Biochemist: A lysine juts from a loop of our target, a DUF1834 family protein from Planctomycetota, and faces a 74-residue minibinder.

The target sequence is: MANDGGIIATIEQAMADVLKAIQHNAVDVFKTAEPWNYQIFVGEGGLEAFQKYTPFAFPRYMPPTSSSREGDGDLKQVLRFGILIGKESKVKGIARTGSATYLGISKIRDLVIAALDSWHPGEGFVCDPFHYITDEVEVDEPNRYALILYFEANLIVV

The starting binder is: SLLDKALEELEKALETYDSLPPEEKKRVKDELIEGGPVDIVEHALDRASEEEKKTPEYQRADSIVEKVVEKVLQ

Co-folded model of the target and the binder:
């Protein structure tokens, strides 16, 4: 129950564990699902990361850039996480859109949302369930495509 | 194996593609993408360990996909 690794890091790992378990047609969707490590993309503009980790999912804590004091009176704390999902293919275009048989990022996005929308990380976390908010494109190239998907939960402060 | 069958299908396409009439060329392109051989082989290539990537078997499979992309799927 107690979390001595910090709530943020533990939620990142819990999300990664959910992502690692996602299957399509009885096979794992992601080769790599683990908490974000910014050193993954330090080299050649992320090219080695695609080649090494594809298909990948990297959850990362991404606090809101602005705060709001609306709501029930006091400052609400929001737990906001981004999940970077990416895929590469030798065939131009199918990393994004896929085909009847090839699983592109467009479909993988839907699978991730299904797994993490209304998802709670388990006992010991004082937050409401996470909800999908939006996504944005991070990489859009002929042979590789990546999105970041945003999920939020309210921290329940006693 | 499913991988061996997919590789065989890609190799057959490489051998015969140039001699096909235009409507058959389109059918072959569509089948390779929509029928699954590219997906099956790339799935396996992506999940190979760093040691497996050094084997002749991996390098052959990688080359086959590369040639199919270059010569058939352009």
């Amino acid at each position: 129950m107690a979390n001595d690794g910090g709530i943020i890091a533990t939620i990142e790992q819990a999300m990664a564990d959910v992502l690692k378990a996602i299957q399509h047609n009885a096979v794992d969707v992601f080769k790599t699902a683990e908490p974000w490590n910014y050193q993954i993309f330090v080299g050649e503009g992320g090219l080695e990361a695609f080649q090494k980790y594809t298909p990948f999912a990297f959850p990362r804590y991404m606090p809101p850039t602005s705060s709001s004091r609306e709501g029930d009176g006091d400052l609400k704390q929001v737990l906001r996480f981004g999940i970077l999902i990416g895929k590469e293919s030798k065939v131009k275009g199918i990393a994004r859109t896929g085909s009847a048989t090839y699983l592109g990022i467009s479909k993988i996005r839907d699978l991730v949302i299904a797994a993490l929308d209304s998802w709670h990380p388990g006992e010991g976390f004082v937050c409401d369930p996470f909800h999908y908010i939006t996504d944005e494109v991070e990489v859009d190239e002929p042979n590789r495509y990546a999105l970041i998907l945003y999920f939020e939960a309210n921290l329940i402060v006693v | 194996s499913l991988l061996d069958k997919a590789l065989e299908e890609l190799e057959k396409a490489l051998e015969t593609y140039d001699s096909l009439p235009p409507e058959e060329k389109k059918r072959v392109k569509d089948e390779l993408i929509e029928g699954g051989p590219v997906d099956i082989v790339e799935h396996a290539l992506d999940r190979a360990s760093e040691e497996e990537k050094k084997t002749p078997e991996y390098q052959r499979a990688d080359s086959i996909v590369e040639k199919v992309v270059e010569k058939v799927l352009q």

How do they meet?

Structural biologist: That lysine, Lys90, and its neighbour Val91 lie against binder helix 4. Helix 2 meets the target loop around Ser99 to Thr101, while helix 3 reaches from target Tyr102 to the loop around Val27. All structures and binding effects here are computed estimates that await experimental confirmation.

Biochemist: Call the best design so far the template. Is binding gained or reduced with binder Asp39 to Glu?

Structural biologist: Gained, in the prediction. Both side chains rest on target Thr101 and Tyr102 from helix 3, so the contacts don't explain the gain. Perhaps the extra methylene places the same charge more comfortably. Glu39 joins the template.

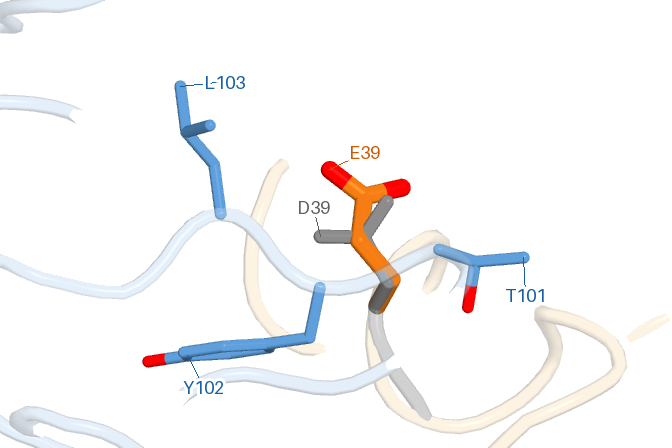
Binder Asp39 to Glu beside target Thr101, Tyr102 and Leu103, with the old side chain gray, the new one orange and target residues blue. Dashes in these pictures mark polar contacts in a single prediction; a bond that most other predictions lack is treated as absent in the text.

Biochemist: Does binding get worse or better with binder Glu34 to Thr?

Structural biologist: Much worse, the model suggests. On helix 2, glutamate lies along target Ser99 and Ala100 and hydrogen-bonds to the Ala100 backbone. Threonine, probably too short, keeps only the bond from its own backbone to target Thr101. Binder Glu39 also trades its packing on Thr101 for a bond to the target's Tyr102 backbone. Glu34 stays.

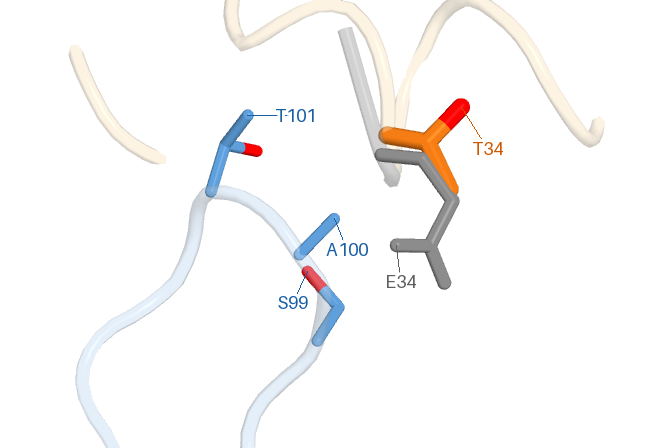
Binder Glu34 to Thr, with target Ser99, Ala100 and Thr101.

Biochemist: Is binding lower or higher after binder Glu39 to Thr?

Structural biologist: Lower, as computed. Threonine still touches target Thr101 and Tyr102 and adds a hydrogen bond to Thr101, but the backbone of binder Gly36 loses its bond to that residue. The new bond may merely displace an existing one, and the template keeps Glu39.

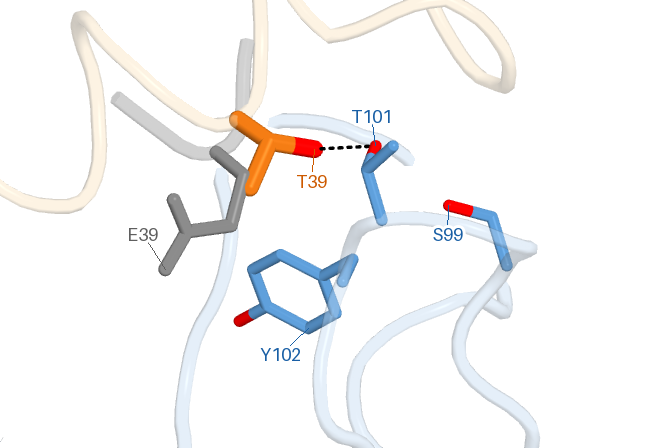
Binder Glu39 to Thr, with target Ser99, Thr101 and Tyr102.

Biochemist: Would swapping the template for its Val69 to Glu variant improve our hit?

Structural biologist: No, a large predicted setback. Valine on helix 4 nestles against target Lys90 and Val91, whereas the glutamate design has no reliable bound arrangement. Despite the nearby positive charge, this spot probably needs a nonpolar partner for the target's valine and the lysine's hydrocarbon stem. Val69 stays.

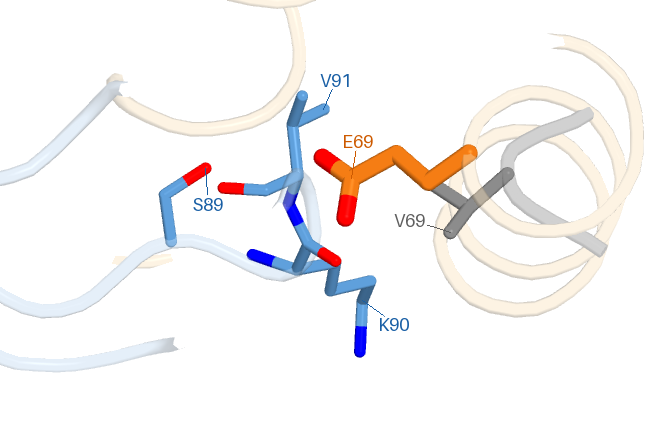
Binder Val69 to Glu, overlaid on the template's pose, with target Ser89, Lys90 and Val91.

Biochemist: Does Asp62 to Gly make this a weaker binder?

Structural biologist: Yes, far weaker by prediction. Aspartate on helix 4 forms a salt bridge with target Lys90, and with glycine the binder cannot be placed confidently. Losing the charge could matter, as could glycine's tendency to loosen helices. The template is unchanged.

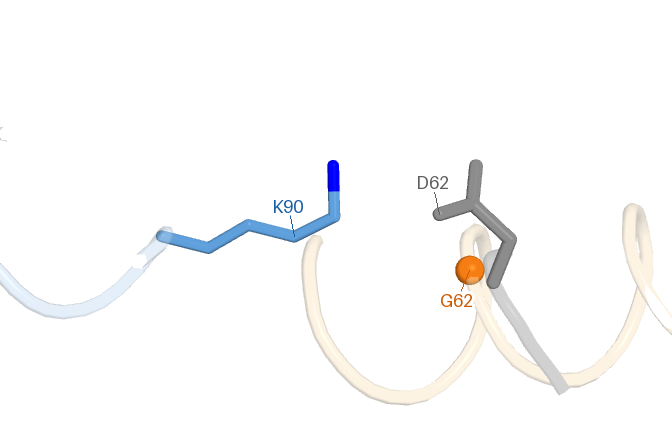
Binder Asp62 to Gly, with target Lys90.

Biochemist: Suppose the substitution is binder Val38 to Met. What happens to binding?

Structural biologist: Modelled binding decreases sharply. Either residue on helix 3 only grazes target Val91, but neighbours lose packing: binder Ile33 on target Val91, binder Glu34 on target Ala100, and binder Glu39 on target Thr101. The longer side chain may push them out of position, so Val38 remains.

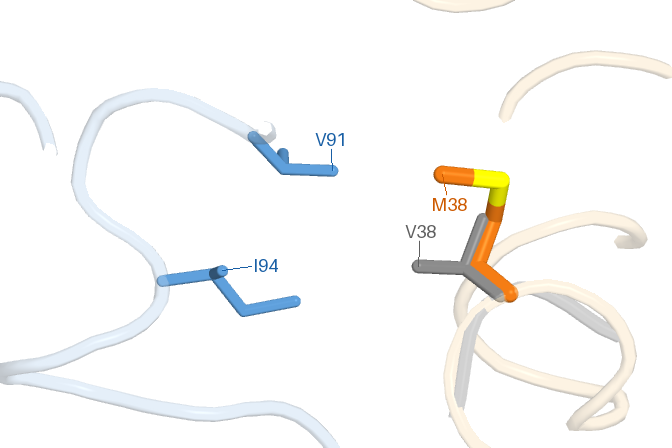
Binder Val38 to Met, with target Val91 and Ile94.

Biochemist: Is binding gained or reduced with binder Val65 to Leu?

Structural biologist: A gain is predicted. Both residues lean on target Lys90 from helix 4. Elsewhere, binder Glu42 gains a hydrogen bond to target Tyr102, while binder Ile33 slips off target Val91. Leucine favors helices more than valine does and may fit the lysine's stem better. Leu65 is carried forward with Glu39.

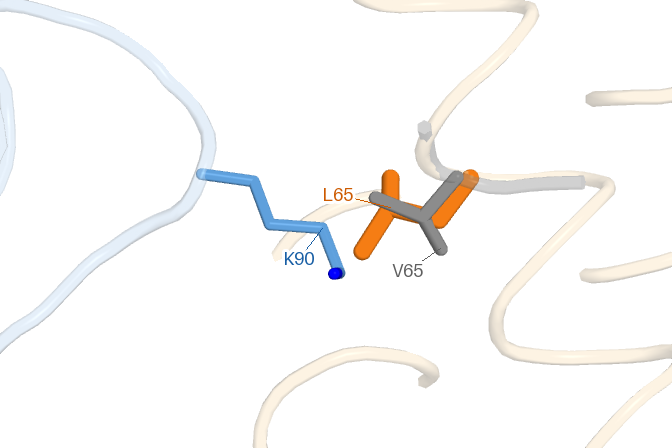
Binder Val65 to Leu, with target Lys90.

Biochemist: Does binding get worse or better with binder Glu34 to Ala?

Structural biologist: It is expected to get much worse. Alanine keeps the backbone bond to target Thr101 but gives up glutamate's contacts with Ser99 and Ala100. Binder Ile33 also loses its backbone bond to target Ser99. As with threonine, backbone pairing alone seems insufficient, and Glu34 stays.

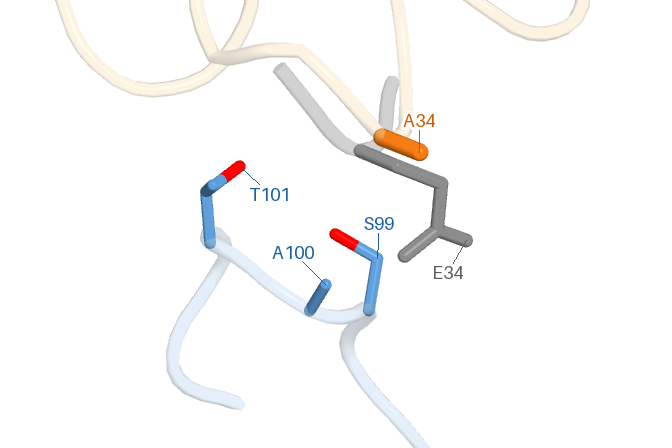
Binder Glu34 to Ala, with target Ser99, Ala100 and Thr101.

Biochemist: Is binding lower or higher after binder Glu39 to Leu?

Structural biologist: Far lower, by prediction. Glutamate sits against target Thr101 and Tyr102, but leucine yields no trustworthy complex to inspect. My inference is that this position needs polarity as well as packing. The template retains Glu39.

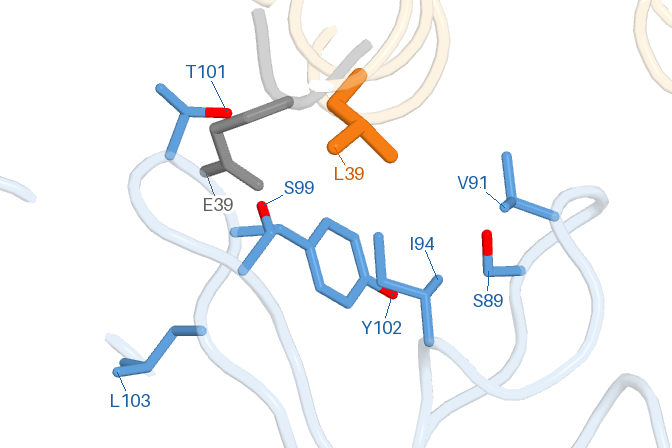
Binder Glu39 to Leu, with target residues including Thr101, Tyr102 and Leu103.

Biochemist: Would replacing the template with its Leu65 to Tyr variant be an improvement?

Structural biologist: No, a computed setback. Tyrosine still touches target Lys90, and new contacts appear, including binder Glu66 packing on that lysine and binder Glu39 bonding to the target's Leu103 backbone. However, binder Ile33 loses its bond to target Ser99, and binder Glu34 its packing on target Ser99 and Ala100. The bulky ring may shift the binder at helix 2's expense. Leu65 stays.

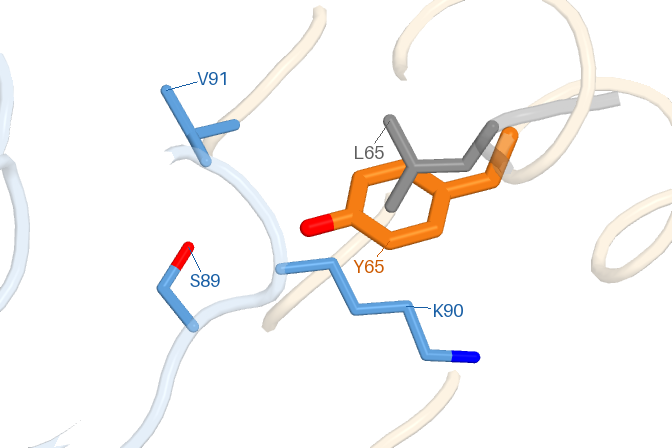
Binder Leu65 to Tyr, with target Ser89, Lys90 and Val91.

Biochemist: Does Asp46 to His weaken the binder?

Structural biologist: No, it is predicted to bind more strongly. On helix 3, histidine preserves aspartate's backbone bond to target Lys31 and its packing on target Thr54, and adds a hydrogen bond to the target's Glu88 backbone. Binder Val38 and Glu42 also settle against target Tyr102, though binder Arg47 stops packing on target Lys31. The new bond may help, as may removing a negative charge near Glu88. His46 enters the template.

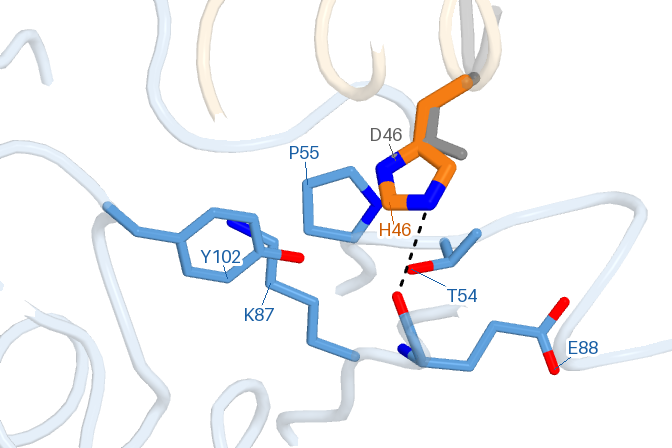
Binder Asp46 to His, with target Thr54, Pro55, Lys87, Glu88 and Tyr102.

Biochemist: What happens to binding with binder Glu39 to Tyr?

Structural biologist: It decreases greatly in the model. Tyrosine still meets target Thr101 and Tyr102, and binder Arg47 regains target Lys31. But binder Ile33 loses its bond to target Ser99, and binder Glu34 no longer packs against target Ser99 and Ala100. The ring possibly crowds that loop away from helix 2. Glu39 remains.

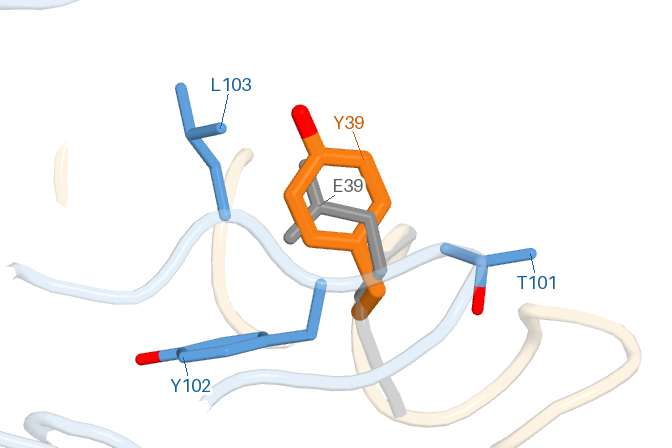
Binder Glu39 to Tyr, with target Thr101, Tyr102 and Leu103.

Biochemist: Is binding gained or reduced with binder Glu42 to Asp?

Structural biologist: Greatly reduced, as modelled. From helix 3, glutamate hydrogen-bonds to target Ser89, Tyr102 and the Lys90 backbone. Aspartate keeps the charge yet gives no dependable placement, which suggests that reach is essential to this network. Glu42 stays.

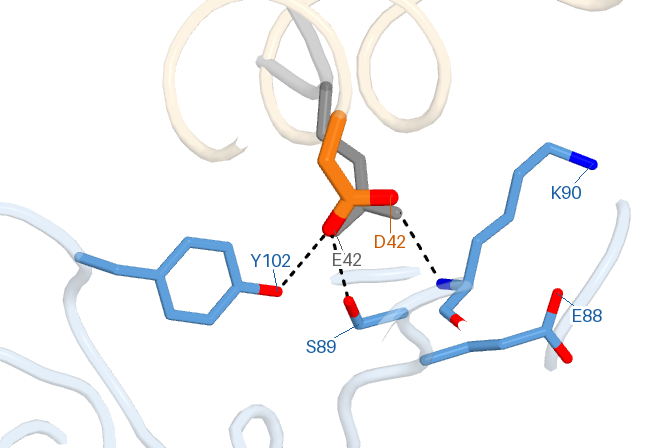
Binder Glu42 to Asp, with target Glu88, Ser89, Lys90 and Tyr102.

Biochemist: Does binding get worse or better with binder Leu73 to Met?

Structural biologist: Worse, by prediction. Both residues touch target Val91 from helix 4, but with methionine, binder Val69 loses that contact. Packing also disappears between binder Glu34 and target Ala100, and between binder Val38 and target Tyr102. Branched leucine may seat the helix better than flexible methionine, and the template keeps it.

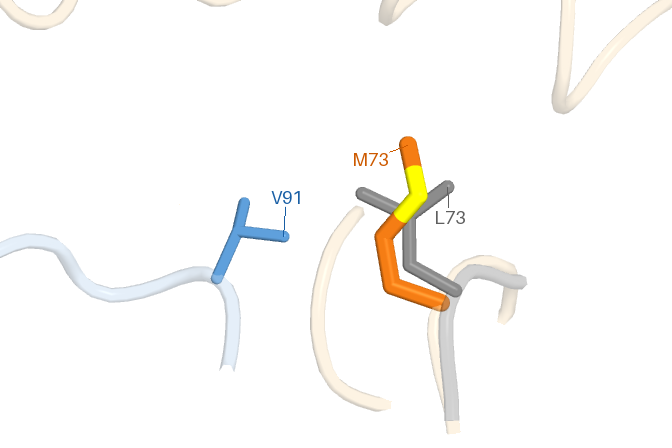
Binder Leu73 to Met, with target Val91.

Biochemist: Is binding lower or higher after binder Glu34 to Leu?

Structural biologist: Computed binding is much lower. Of glutamate's contacts, only the backbone bond to target Thr101 survives. Binder Ile33 and Gly36 lose backbone bonds to target Ser99 and Thr101 respectively, and binder Val38 leaves target Tyr102. Nonpolar bulk apparently cannot replace a long side chain with a hydrogen-bonding tip. Glu34 stays.

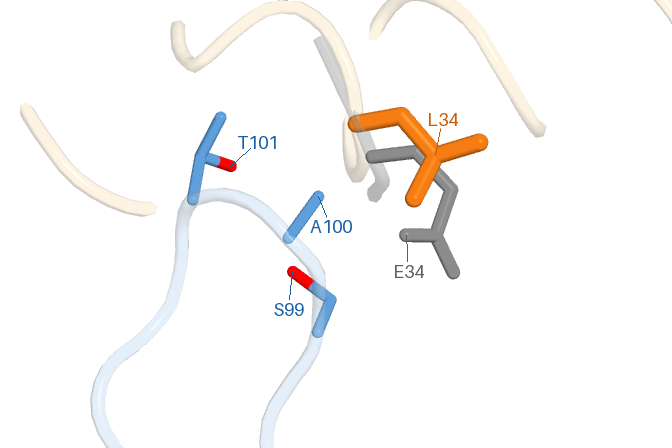
Binder Glu34 to Leu, with target Ser99, Ala100 and Thr101.

Biochemist: Would exchanging the template for its Glu42 to Trp variant improve our hit?

Structural biologist: No, a major setback is predicted. Glutamate links target Ser89, Lys90 and Tyr102, while tryptophan leaves the binding mode uncertain. Its large ring probably neither fits there nor accepts hydrogen bonds as a carboxylate does. The template stands.

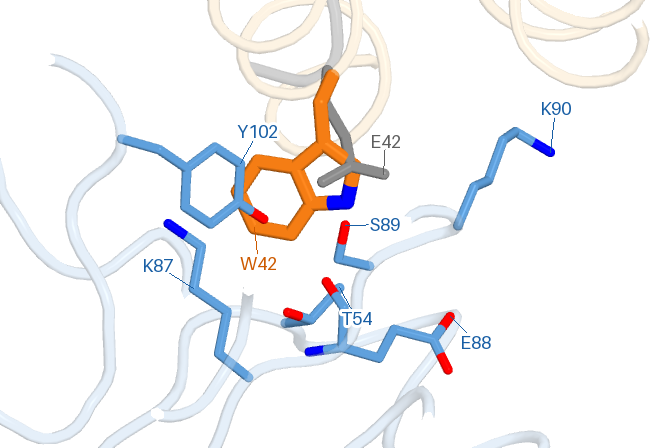
Binder Glu42 to Trp, overlaid on the template's pose, with target residues including Ser89, Lys90 and Tyr102.

Biochemist: Does Asp62 to Tyr make this a weaker binder?

Structural biologist: Yes, weaker in the model. Tyrosine replaces the salt bridge to target Lys90 with a hydrogen bond and packing. Binder Glu66 loses its own bridge to that lysine and binder Val69 leaves target Val91, although binder Arg47 regains target Lys31. Together with glycine, this suggests that the charge matters. Asp62 stays.

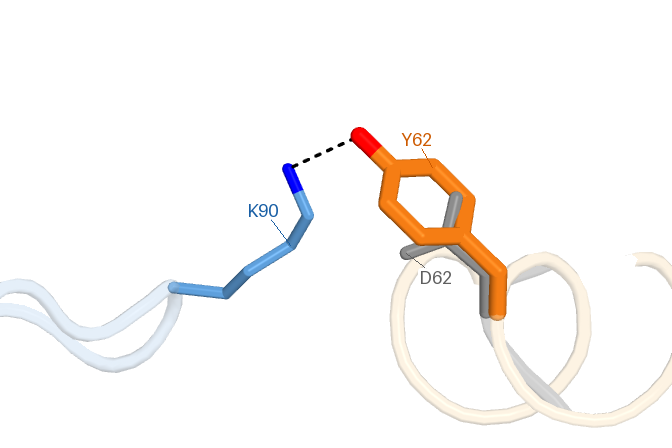
Binder Asp62 to Tyr, with target Lys90.

Biochemist: Which design is best overall?

Structural biologist: The one combining Asp39 to Glu, Val65 to Leu and Asp46 to His. Its predicted binding is far better than the starting binder's, and its interface is modelled with confidence.

Its sequence is: SLLDKALEELEKALETYDSLPPEEKKRVKDELIEGGPVEIVEHALHRASEEEKKTPEYQRADSILEKVVEKVLQ

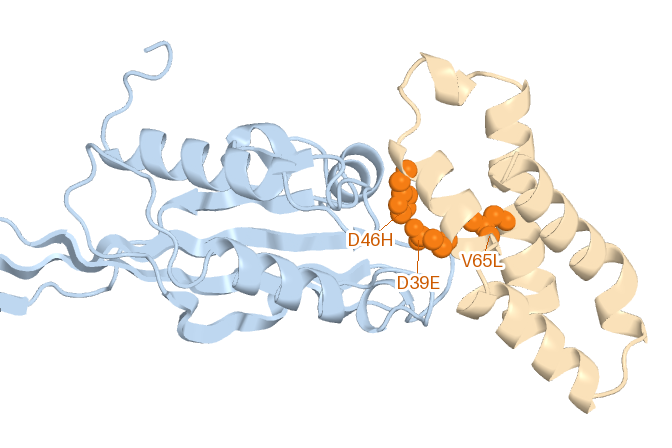
The whole final complex, with the target pale blue, the binder pale orange and the substituted Glu39, His46 and Leu65 side chains as orange spheres.

Biochemist: So what does this target want from a binder?

Structural biologist: The predictions favor treating target Lys90 as both a charge and a nonpolar surface. Binder Asp62 and Glu66 pair with the charge, while binder Leu65, Val69 and Leu73 give aliphatic cover to the target's Lys90 and Val91.

They also favor long acidic side chains: binder Glu34 at target Ser99 and Ala100, binder Glu39 at target Thr101 and Tyr102, and binder Glu42 among target Ser89, Lys90 and Tyr102. Histidine suits binder position 46, where it reaches the target's Glu88 backbone.

On the binder, they argue against shortening those glutamates or making them hydrophobic, removing the acid at 62 or adding one at 69, methionine at 38 or 73, and tyrosine at 39 or 65. A new local contact appears to be a poor trade when it loosens the binder's hold on the target loop from Ser99 to Tyr102.